The target is a TusA family sulfurtransferase from Larsenimonas, with this sequence: MAQYERTLDAKGLTCPLPLLKVRQSLSDMCADDVLHIEATDPGSWRDFESFVAQAGHALLRQEERDGVFYYSIAKGAGR

The starting binder is a nanobody, numbered sequentially along its chain: QVQLQESGGGLVQAGGSLRLSCAVSGSEIIILAMDWYRQAPGKQRELVASLRRSGGPEYADSVKGRFTITRDNAKNTVYLQMNSLKPEDTAVYYCHARVFIPGPRPRVGDYWGQGTQVTVSS

This is the structural model for those sequences.
């Protein structure tokens, strides 16, 4: 895992699991590394927006295709 | 395609100053981090200055207080202002960027410039 990007498959999971898995993945990533997430819970749209703003991360990608939501989050330096 | 181009290197006397530039080209990219590295003959490449998307600049101890990294977001260009230059600063200086490339298959990549020679004479 010498990667500066990682993927997380959260399809089929519902609140609170997609966000918990995002937090878990980011916890051992370095600043400016990118996590790509796929989810199907529509609640993830607002949840991930709120989370990245509160945690100081950046939401680089947020889109929906055929019932799947795609996100890319750049880990911030922290506060 | 993402490309990095350094400029501003050259020959300077000890105590002098140089300003290096690194322009990043490419359509619709987001720069996550910009760094300057240097490599002197027979030595390993070392990090000189780093500017992250979220956080202040960081410097190697050997250049702290003398070098300043800044960024012009409008031009996708990073600068390294090098003051009080010493002969031991002689090296090829490389720009490095970590970039998010959007699109149907977004990705993160590391890109390097070709390098620019800085020579400090005593």

All structures and binding effects described here are computed, and none has been measured in a laboratory.

The nanobody sits against the target's strands and neighbouring loops. In its CDR2, R52 forms a salt bridge with target D32, while S54 lies against target G76 and A77 and hydrogen-bonds to the A77 backbone. In CDR3, R98 pairs with target D33 and rests on Y4, F100 covers target V34, L60 and S72, and P106 meets target H36 and R61. Binder V108 contacts target Y4, E5 and V34, with a backbone hydrogen bond to E5, and binder D110 leans on and hydrogen-bonds to Y4.

Edits always name binder residues. Each variant is made from, and compared with, the best design so far, called the parent.

What does S54I+V108Q do? The serine bonds to the target's A77 backbone, and the valine lies against target Y4, E5 and V34.

Result: The modelled interface deteriorates sharply, and no reliable docking remains. Losing a hydroxyl at one site and putting a polar amide on a greasy patch at the other could each be responsible.

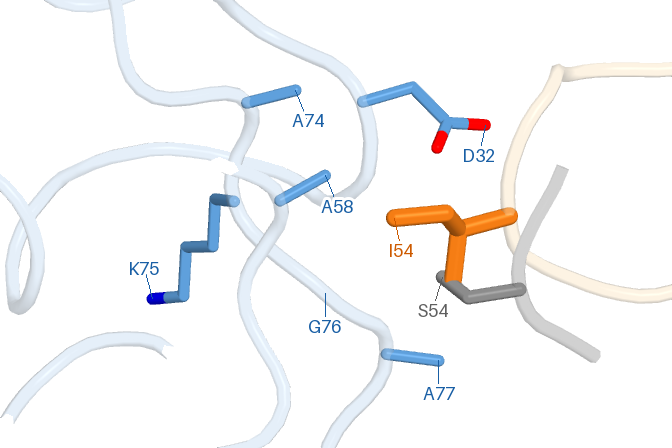
S54I near target D32, G76 and A77, with the old side chain gray, the new one orange and target residues blue. Each close-up shows one of several predicted models, with close polar atoms joined by dashes; only those that persist from model to model count as bonds in the text.

How about R98K+F100E? The arginine pairs with target D33, and the phenylalanine covers target V34 and L60.

Result: This is a far poorer predicted binder, with no dependable placement. Glutamate would bring charge onto a hydrophobic surface, and lysine, though positive, lacks arginine's flat guanidinium group.

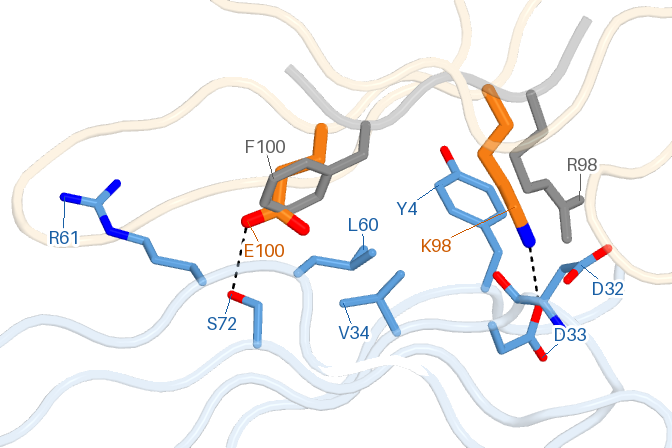
R98K+F100E among target Y4, D33, V34 and L60.

What follows from R98E+G103L+R107Q? Besides the bridge to target D33, this alters a glycine grazing target R61 and an arginine grazing target E5.

Result: The edits are expected to hurt badly, leaving the binding mode uncertain. Repulsion between the new glutamate and target D32 and D33 is plausible, though leucine may also strain the loop.

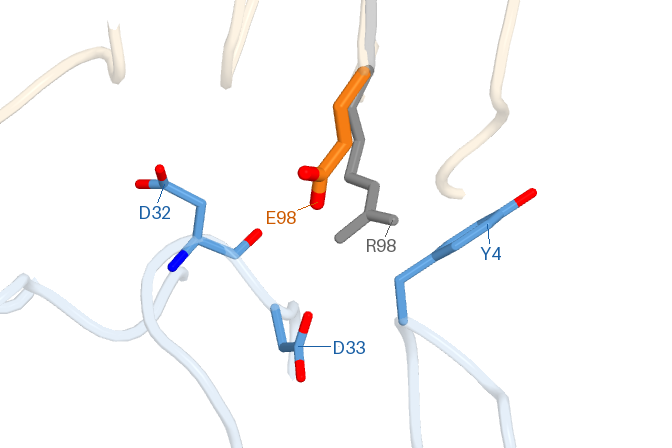
R98E beside target Y4, D32 and D33, with the variant laid onto the parent's pose.

And R52S+D110N? The arginine forms a salt bridge with target D32, and the aspartate hydrogen-bonds to target Y4.

Result: The modelled interface improves, and this variant becomes the parent. Binder S52 hydrogen-bonds to target D32, while N110 rests on Y4 without the former hydrogen bonds. Binder S54 loses its bond to target A77. Serine may let CDR2 settle closer, or removing a negative charge may suit this acidic region; the two effects cannot be separated.

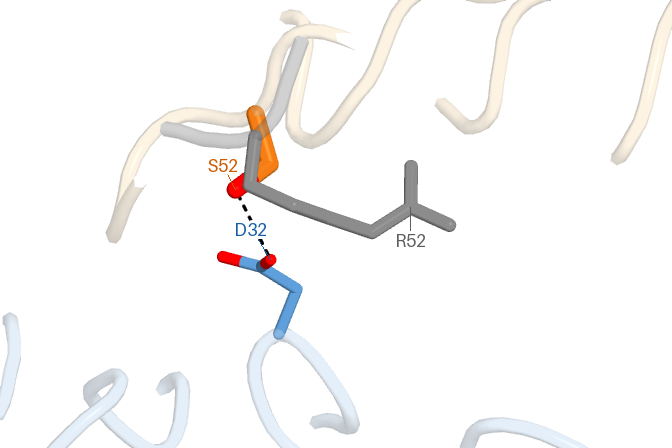
R52S beside target D32.

What happens with L32V+R98Y+R107K? Binder L32 lightly brushes target V34, L60 and their neighbours, R98 bridges to target D33, and R107 skims target E5 and H36.

Result: The combination is predicted to weaken binding greatly, and the nanobody finds no convincing position. Tyrosine cannot supply the salt bridge, a likelier cause than the two conservative edits.

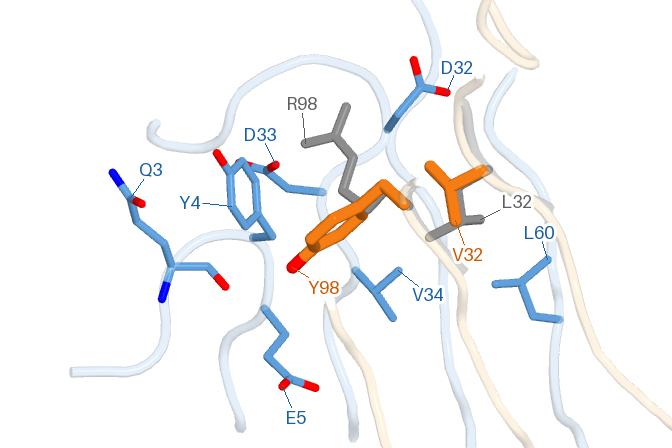
L32V+R98Y near target Y4, D33, V34 and L60, superimposed on the parent's pose.

Where does L32M+S52K lead? The leucine sits at the edge of target V34 and L60, and the serine bonds to target D32.

Result: The modelled interface deteriorates severely, with no trustworthy arrangement. Lysine looks like a natural partner for aspartate, and arginine was accommodated here, so neither charge nor length alone explains the result. The methionine may contribute.

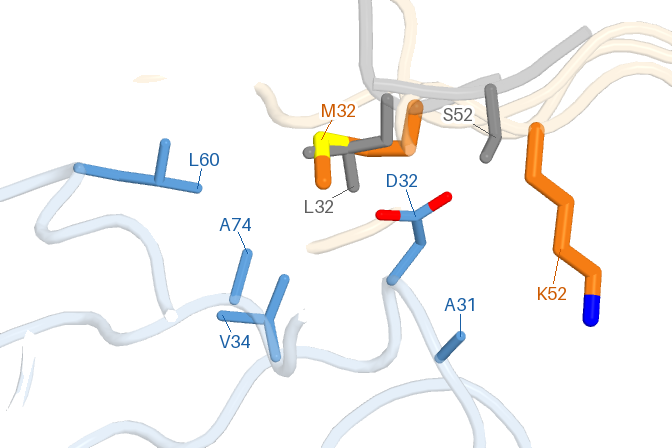
L32M+S52K near target D32, V34 and L60.

What about S52Q+R98Y? These positions hold the neighbouring target aspartates, S52 engaging D32 and R98 engaging D33.

Result: A much poorer predicted binder emerges, its orientation unresolved. Both new residues can donate hydrogen bonds, but probably not with the geometry of the old pair, and the charge pairing is gone.

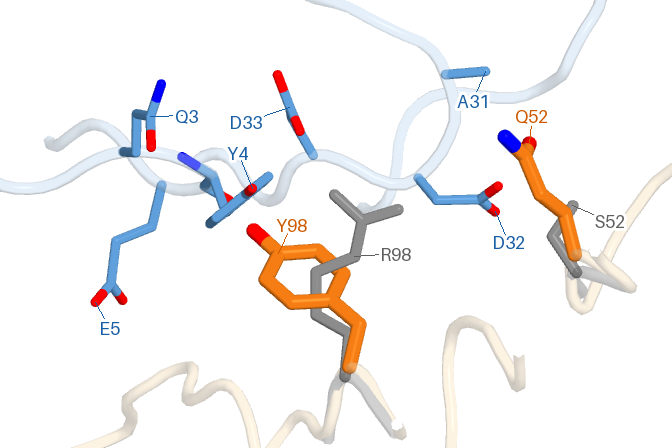
S52Q+R98Y near target Y4, D32 and D33, overlaid on the parent's pose.

How does R53S+R98K fare? Binder R53 only skirts target D32, A58 and L60, whereas R98 contacts target Y4 and D33.

Result: The pair is expected to hurt greatly, and docking becomes unreliable. Lysine at 98 has now appeared with two different companions, suggesting that positive charge alone is insufficient, although losing R53 could also matter.

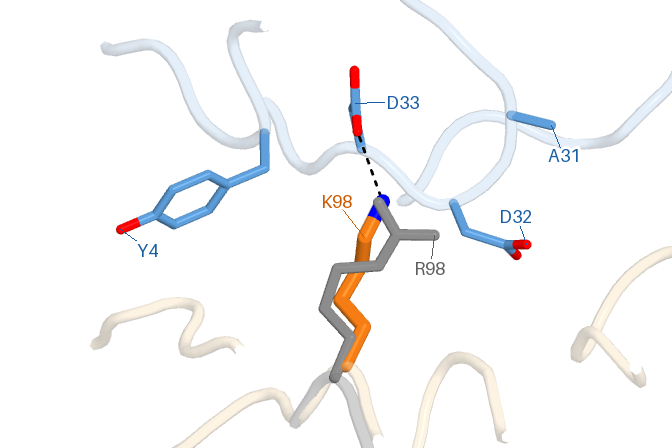
R98K beside target Y4, D32 and D33.

What comes of S54D+N110R? In this parent, the serine hydrogen-bonds to target D32 and lies against G76 and A77, while the asparagine rests on target Y4.

Result: Predicted binding is essentially unchanged, so the parent stays. Binder D54 bonds to the target's A77 backbone but sits close to the like charge of D32. Binder S52 loses its bond to that aspartate, R53 gains one through its backbone, and R110 keeps the Y4 contact. Gains and losses may cancel.

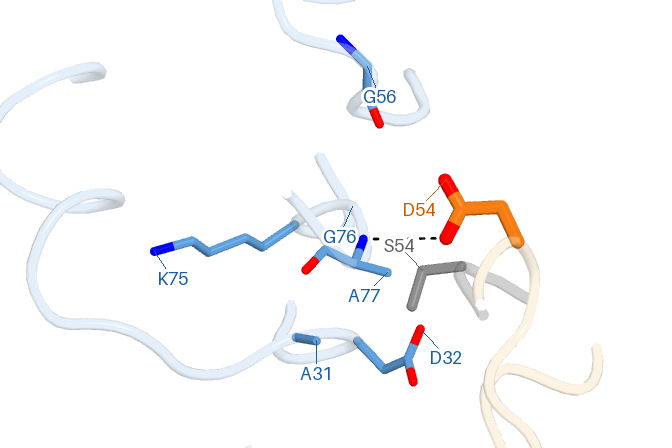
S54D near target D32, G76 and A77.

What is the effect of P104Q+N110F? The proline's backbone hydrogen-bonds to target R61, and the asparagine lies on target Y4.

Result: The modelled interface deteriorates markedly. Binder F110 still meets Y4, but Q104 makes no lasting contact, and P106 comes away from target H36 and R61. The CDR3 tip seems to shift, and either edit could be the trigger.

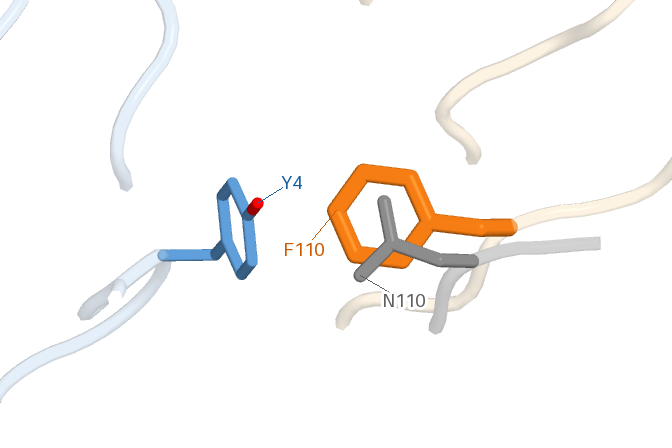
N110F beside target Y4.

And S54Y+R98I? The serine sits between target D32 and the G76–A77 loop, and the arginine bridges to target D33.

Result: These edits are predicted to weaken binding drastically, leaving no credible complex. Tyrosine may crowd a site that has accepted only small polar residues, and isoleucine offers D33 no partner.

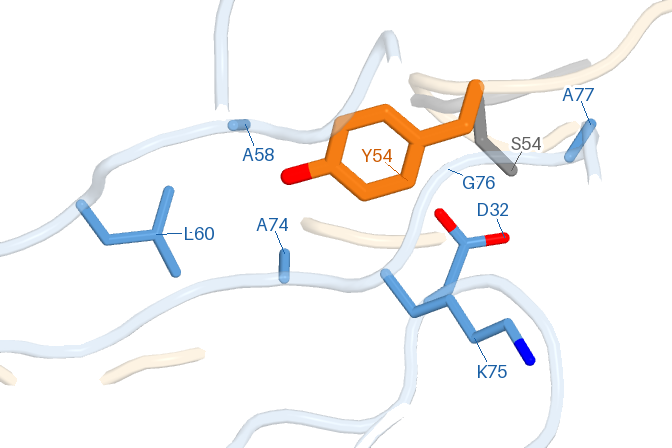
S54Y near target D32, G76 and A77, with the variant placed on the parent's pose.

What does I30V+E58D+P102N bring? Binder I30, in CDR1, rests on target L60, while binder E58 and P102 have no persistent target contact.

Result: This is a better predicted binder, and all three edits carry forward. Binder V30 now just grazes L60, D58 stays clear of the target, and N102 brushes target R61 and E63. Binder P104 loses its backbone bond to R61. These contacts do not explain the gain, which may come from loop shape.

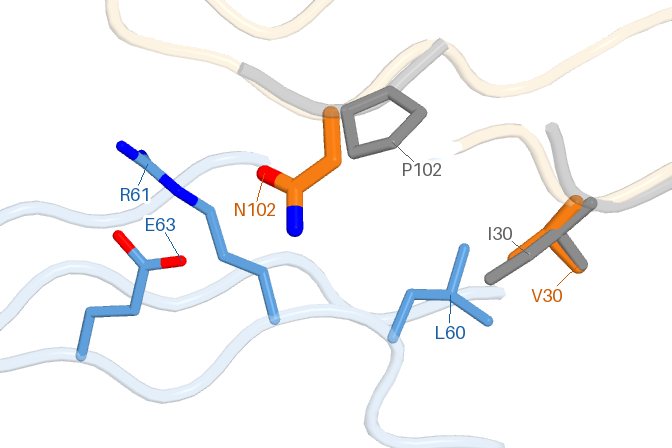
I30V+P102N near target L60, R61 and E63.

How about P106L+V108N? The proline nestles against target H36 and R61, and the valine contacts target V34 and E5, bonding to the latter through its backbone.

Result: The modelled interface deteriorates steeply, with no settled binding mode. Proline's rigidity may position this stretch of CDR3, and asparagine is probably a poor match for the nonpolar V34.

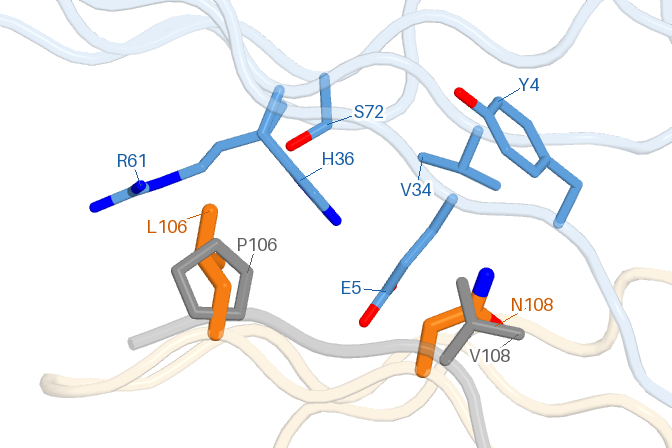
P106L+V108N near target E5, V34, H36 and R61.

What happens with N102R+V108A? The asparagine lightly touches target R61 and E63, and the valine fits against target E5 and V34.

Result: The edits are expected to hurt considerably, and the nanobody's placement becomes doubtful. Alanine may leave a gap beside V34, while arginine could be repelled by R61 despite the nearby E63.

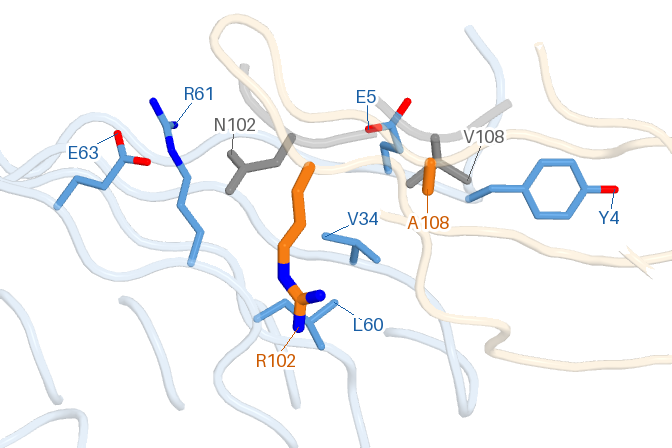
N102R+V108A near target E5, V34, R61 and E63.

Where does M34T+N110V lead? Binder M34 makes no regular contact with the target, and N110 lies against target Y4.

Result: The pair is predicted to strengthen binding and gives the new parent. Binder T34 remains out of contact, and V110 rests on Y4. A compact hydrophobic side chain may suit the tyrosine ring, but threonine could also be helping from within the nanobody.

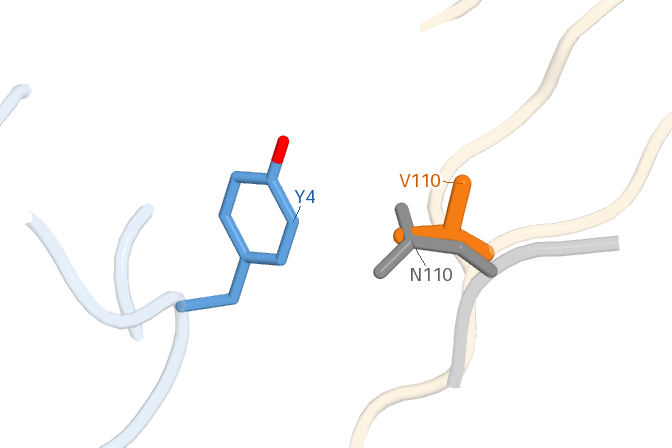
N110V beside target Y4.

What follows from R98Q+V108K? The arginine now contacts target D32 as well as Y4 and D33, and the valine still meets target E5 and V34.

Result: This is a much poorer predicted binder, without a reliable docked structure. Glutamine gives up the salt bridge, and any attraction between lysine and E5 may not repay the loss of valine's close fit.

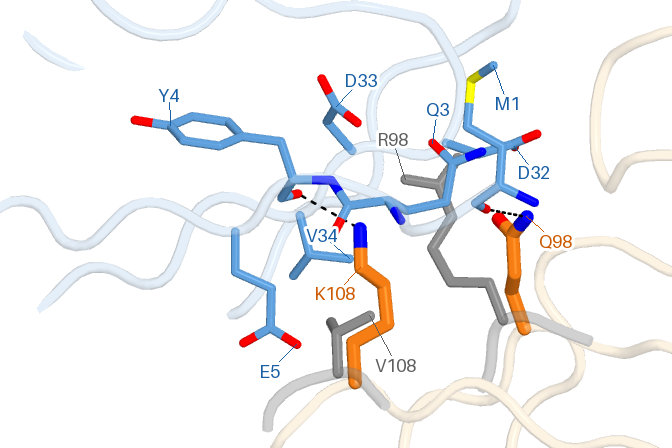
R98Q+V108K near target Y4, E5, D33 and V34.

And N102R+V108T? The asparagine skims target L60, R61 and E63, while the valine lies on target E5 and V34.

Result: The modelled interface deteriorates greatly. Binder R102 bonds to the target's L60 backbone, and T108 keeps its backbone bond to E5 and adds a side-chain one. Yet the snug contact at 108 disappears, binder L32 leaves target V34, and F100 and P106 leave target H36. The added hydrogen bonds apparently fail to compensate for lost packing, whichever edit causes it.

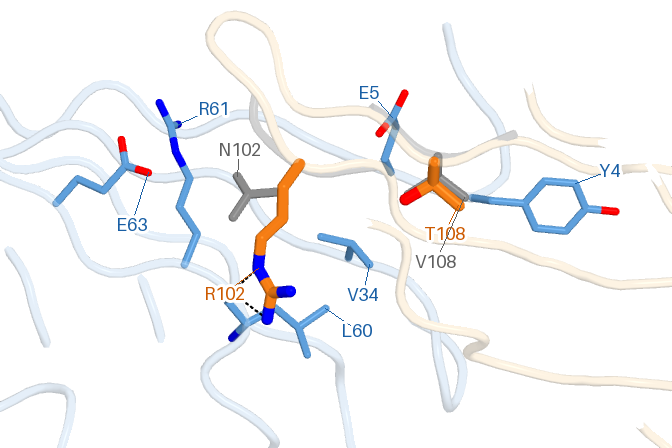
N102R+V108T near target E5, V34, L60 and R61.

What does G103S+P104Y do? Both old residues sit at the CDR3 tip, in only glancing contact with target R61.

Result: The modelled interface holds about level, and the parent is retained. Binder S103 still grazes R61, while Y104 bonds to it through the backbone and leans on target R65. Binder R98 loses its contact with target D32. The tip seems to tolerate some change without a net gain.

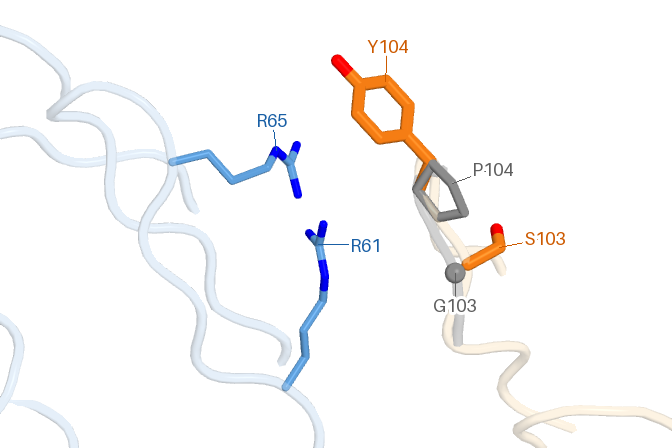
G103S+P104Y near target R61 and R65.

How does R98Y+F100M fare? The arginine engages target Y4, D32 and D33, and the phenylalanine spans target V34, H36, L60 and S72.

Result: The edits are predicted to weaken binding severely, and no clear placement survives. The salt bridge is again removed, and flexible methionine may cover the patch less well than a flat ring.

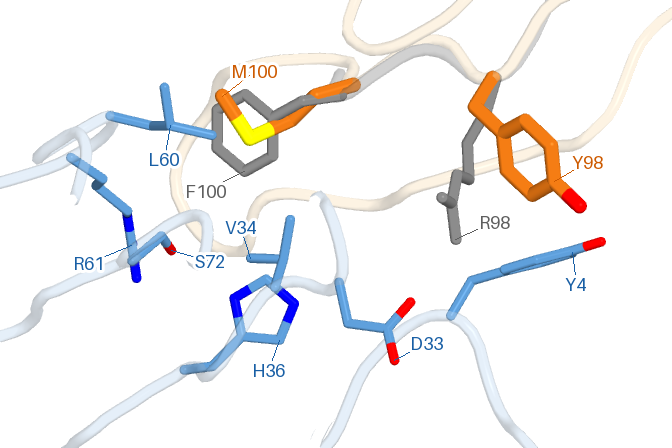
R98Y+F100M near target Y4, D33, V34 and L60, laid onto the parent's pose.

The best design overall is the M34T+N110V variant, which differs from the start by I30V+M34T+R52S+E58D+P102N+D110V. It is a far better predicted binder than the starting nanobody, and its interface is modelled with confidence.

Its sequence is: QVQLQESGGGLVQAGGSLRLSCAVSGSEIVILATDWYRQAPGKQRELVASLSRSGGPDYADSVKGRFTITRDNAKNTVYLQMNSLKPEDTAVYYCHARVFINGPRPRVGVYWGQGTQVTVSS

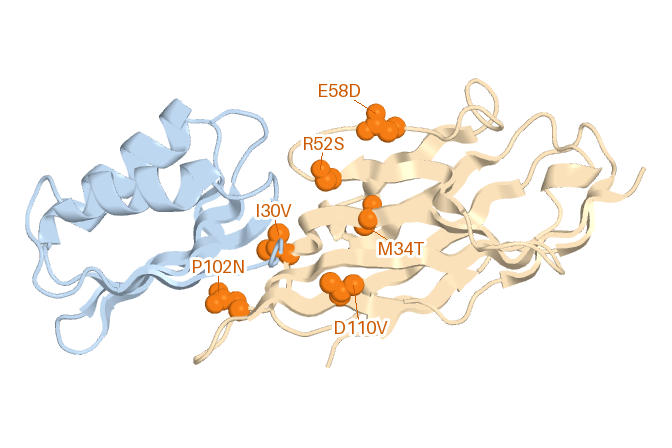
The final complex, with the target pale blue, the binder pale orange and side chains that differ from the start as orange spheres.

So what does this target want from a binder? The predictions favor arginine at binder position 98, pairing with target D33 and lying against Y4. They favor a hydrophobic cover for the strand surface around target V34, H36 and L60, supplied by the F100 ring, the rigid P106 and the compact V108, with help from binder L32. Valine at 108 also keeps a backbone hydrogen bond to target E5. Around target D32 they favor small hydrogen-bonding side chains, with serine at both 52 and 54, and against target Y4 an uncharged residue such as valine at 110.

They disfavor replacing R98, even with lysine, as well as charge at 100, polar or smaller residues at 108, bulky hydrophobic ones at 54, and arginine at 102. Since every variant combines edits, these preferences are inferences, firmest at 98 and 108, where every replacement tried accompanies a large predicted loss. Above all, the predictions favor keeping that core intact and adjusting the positions around it.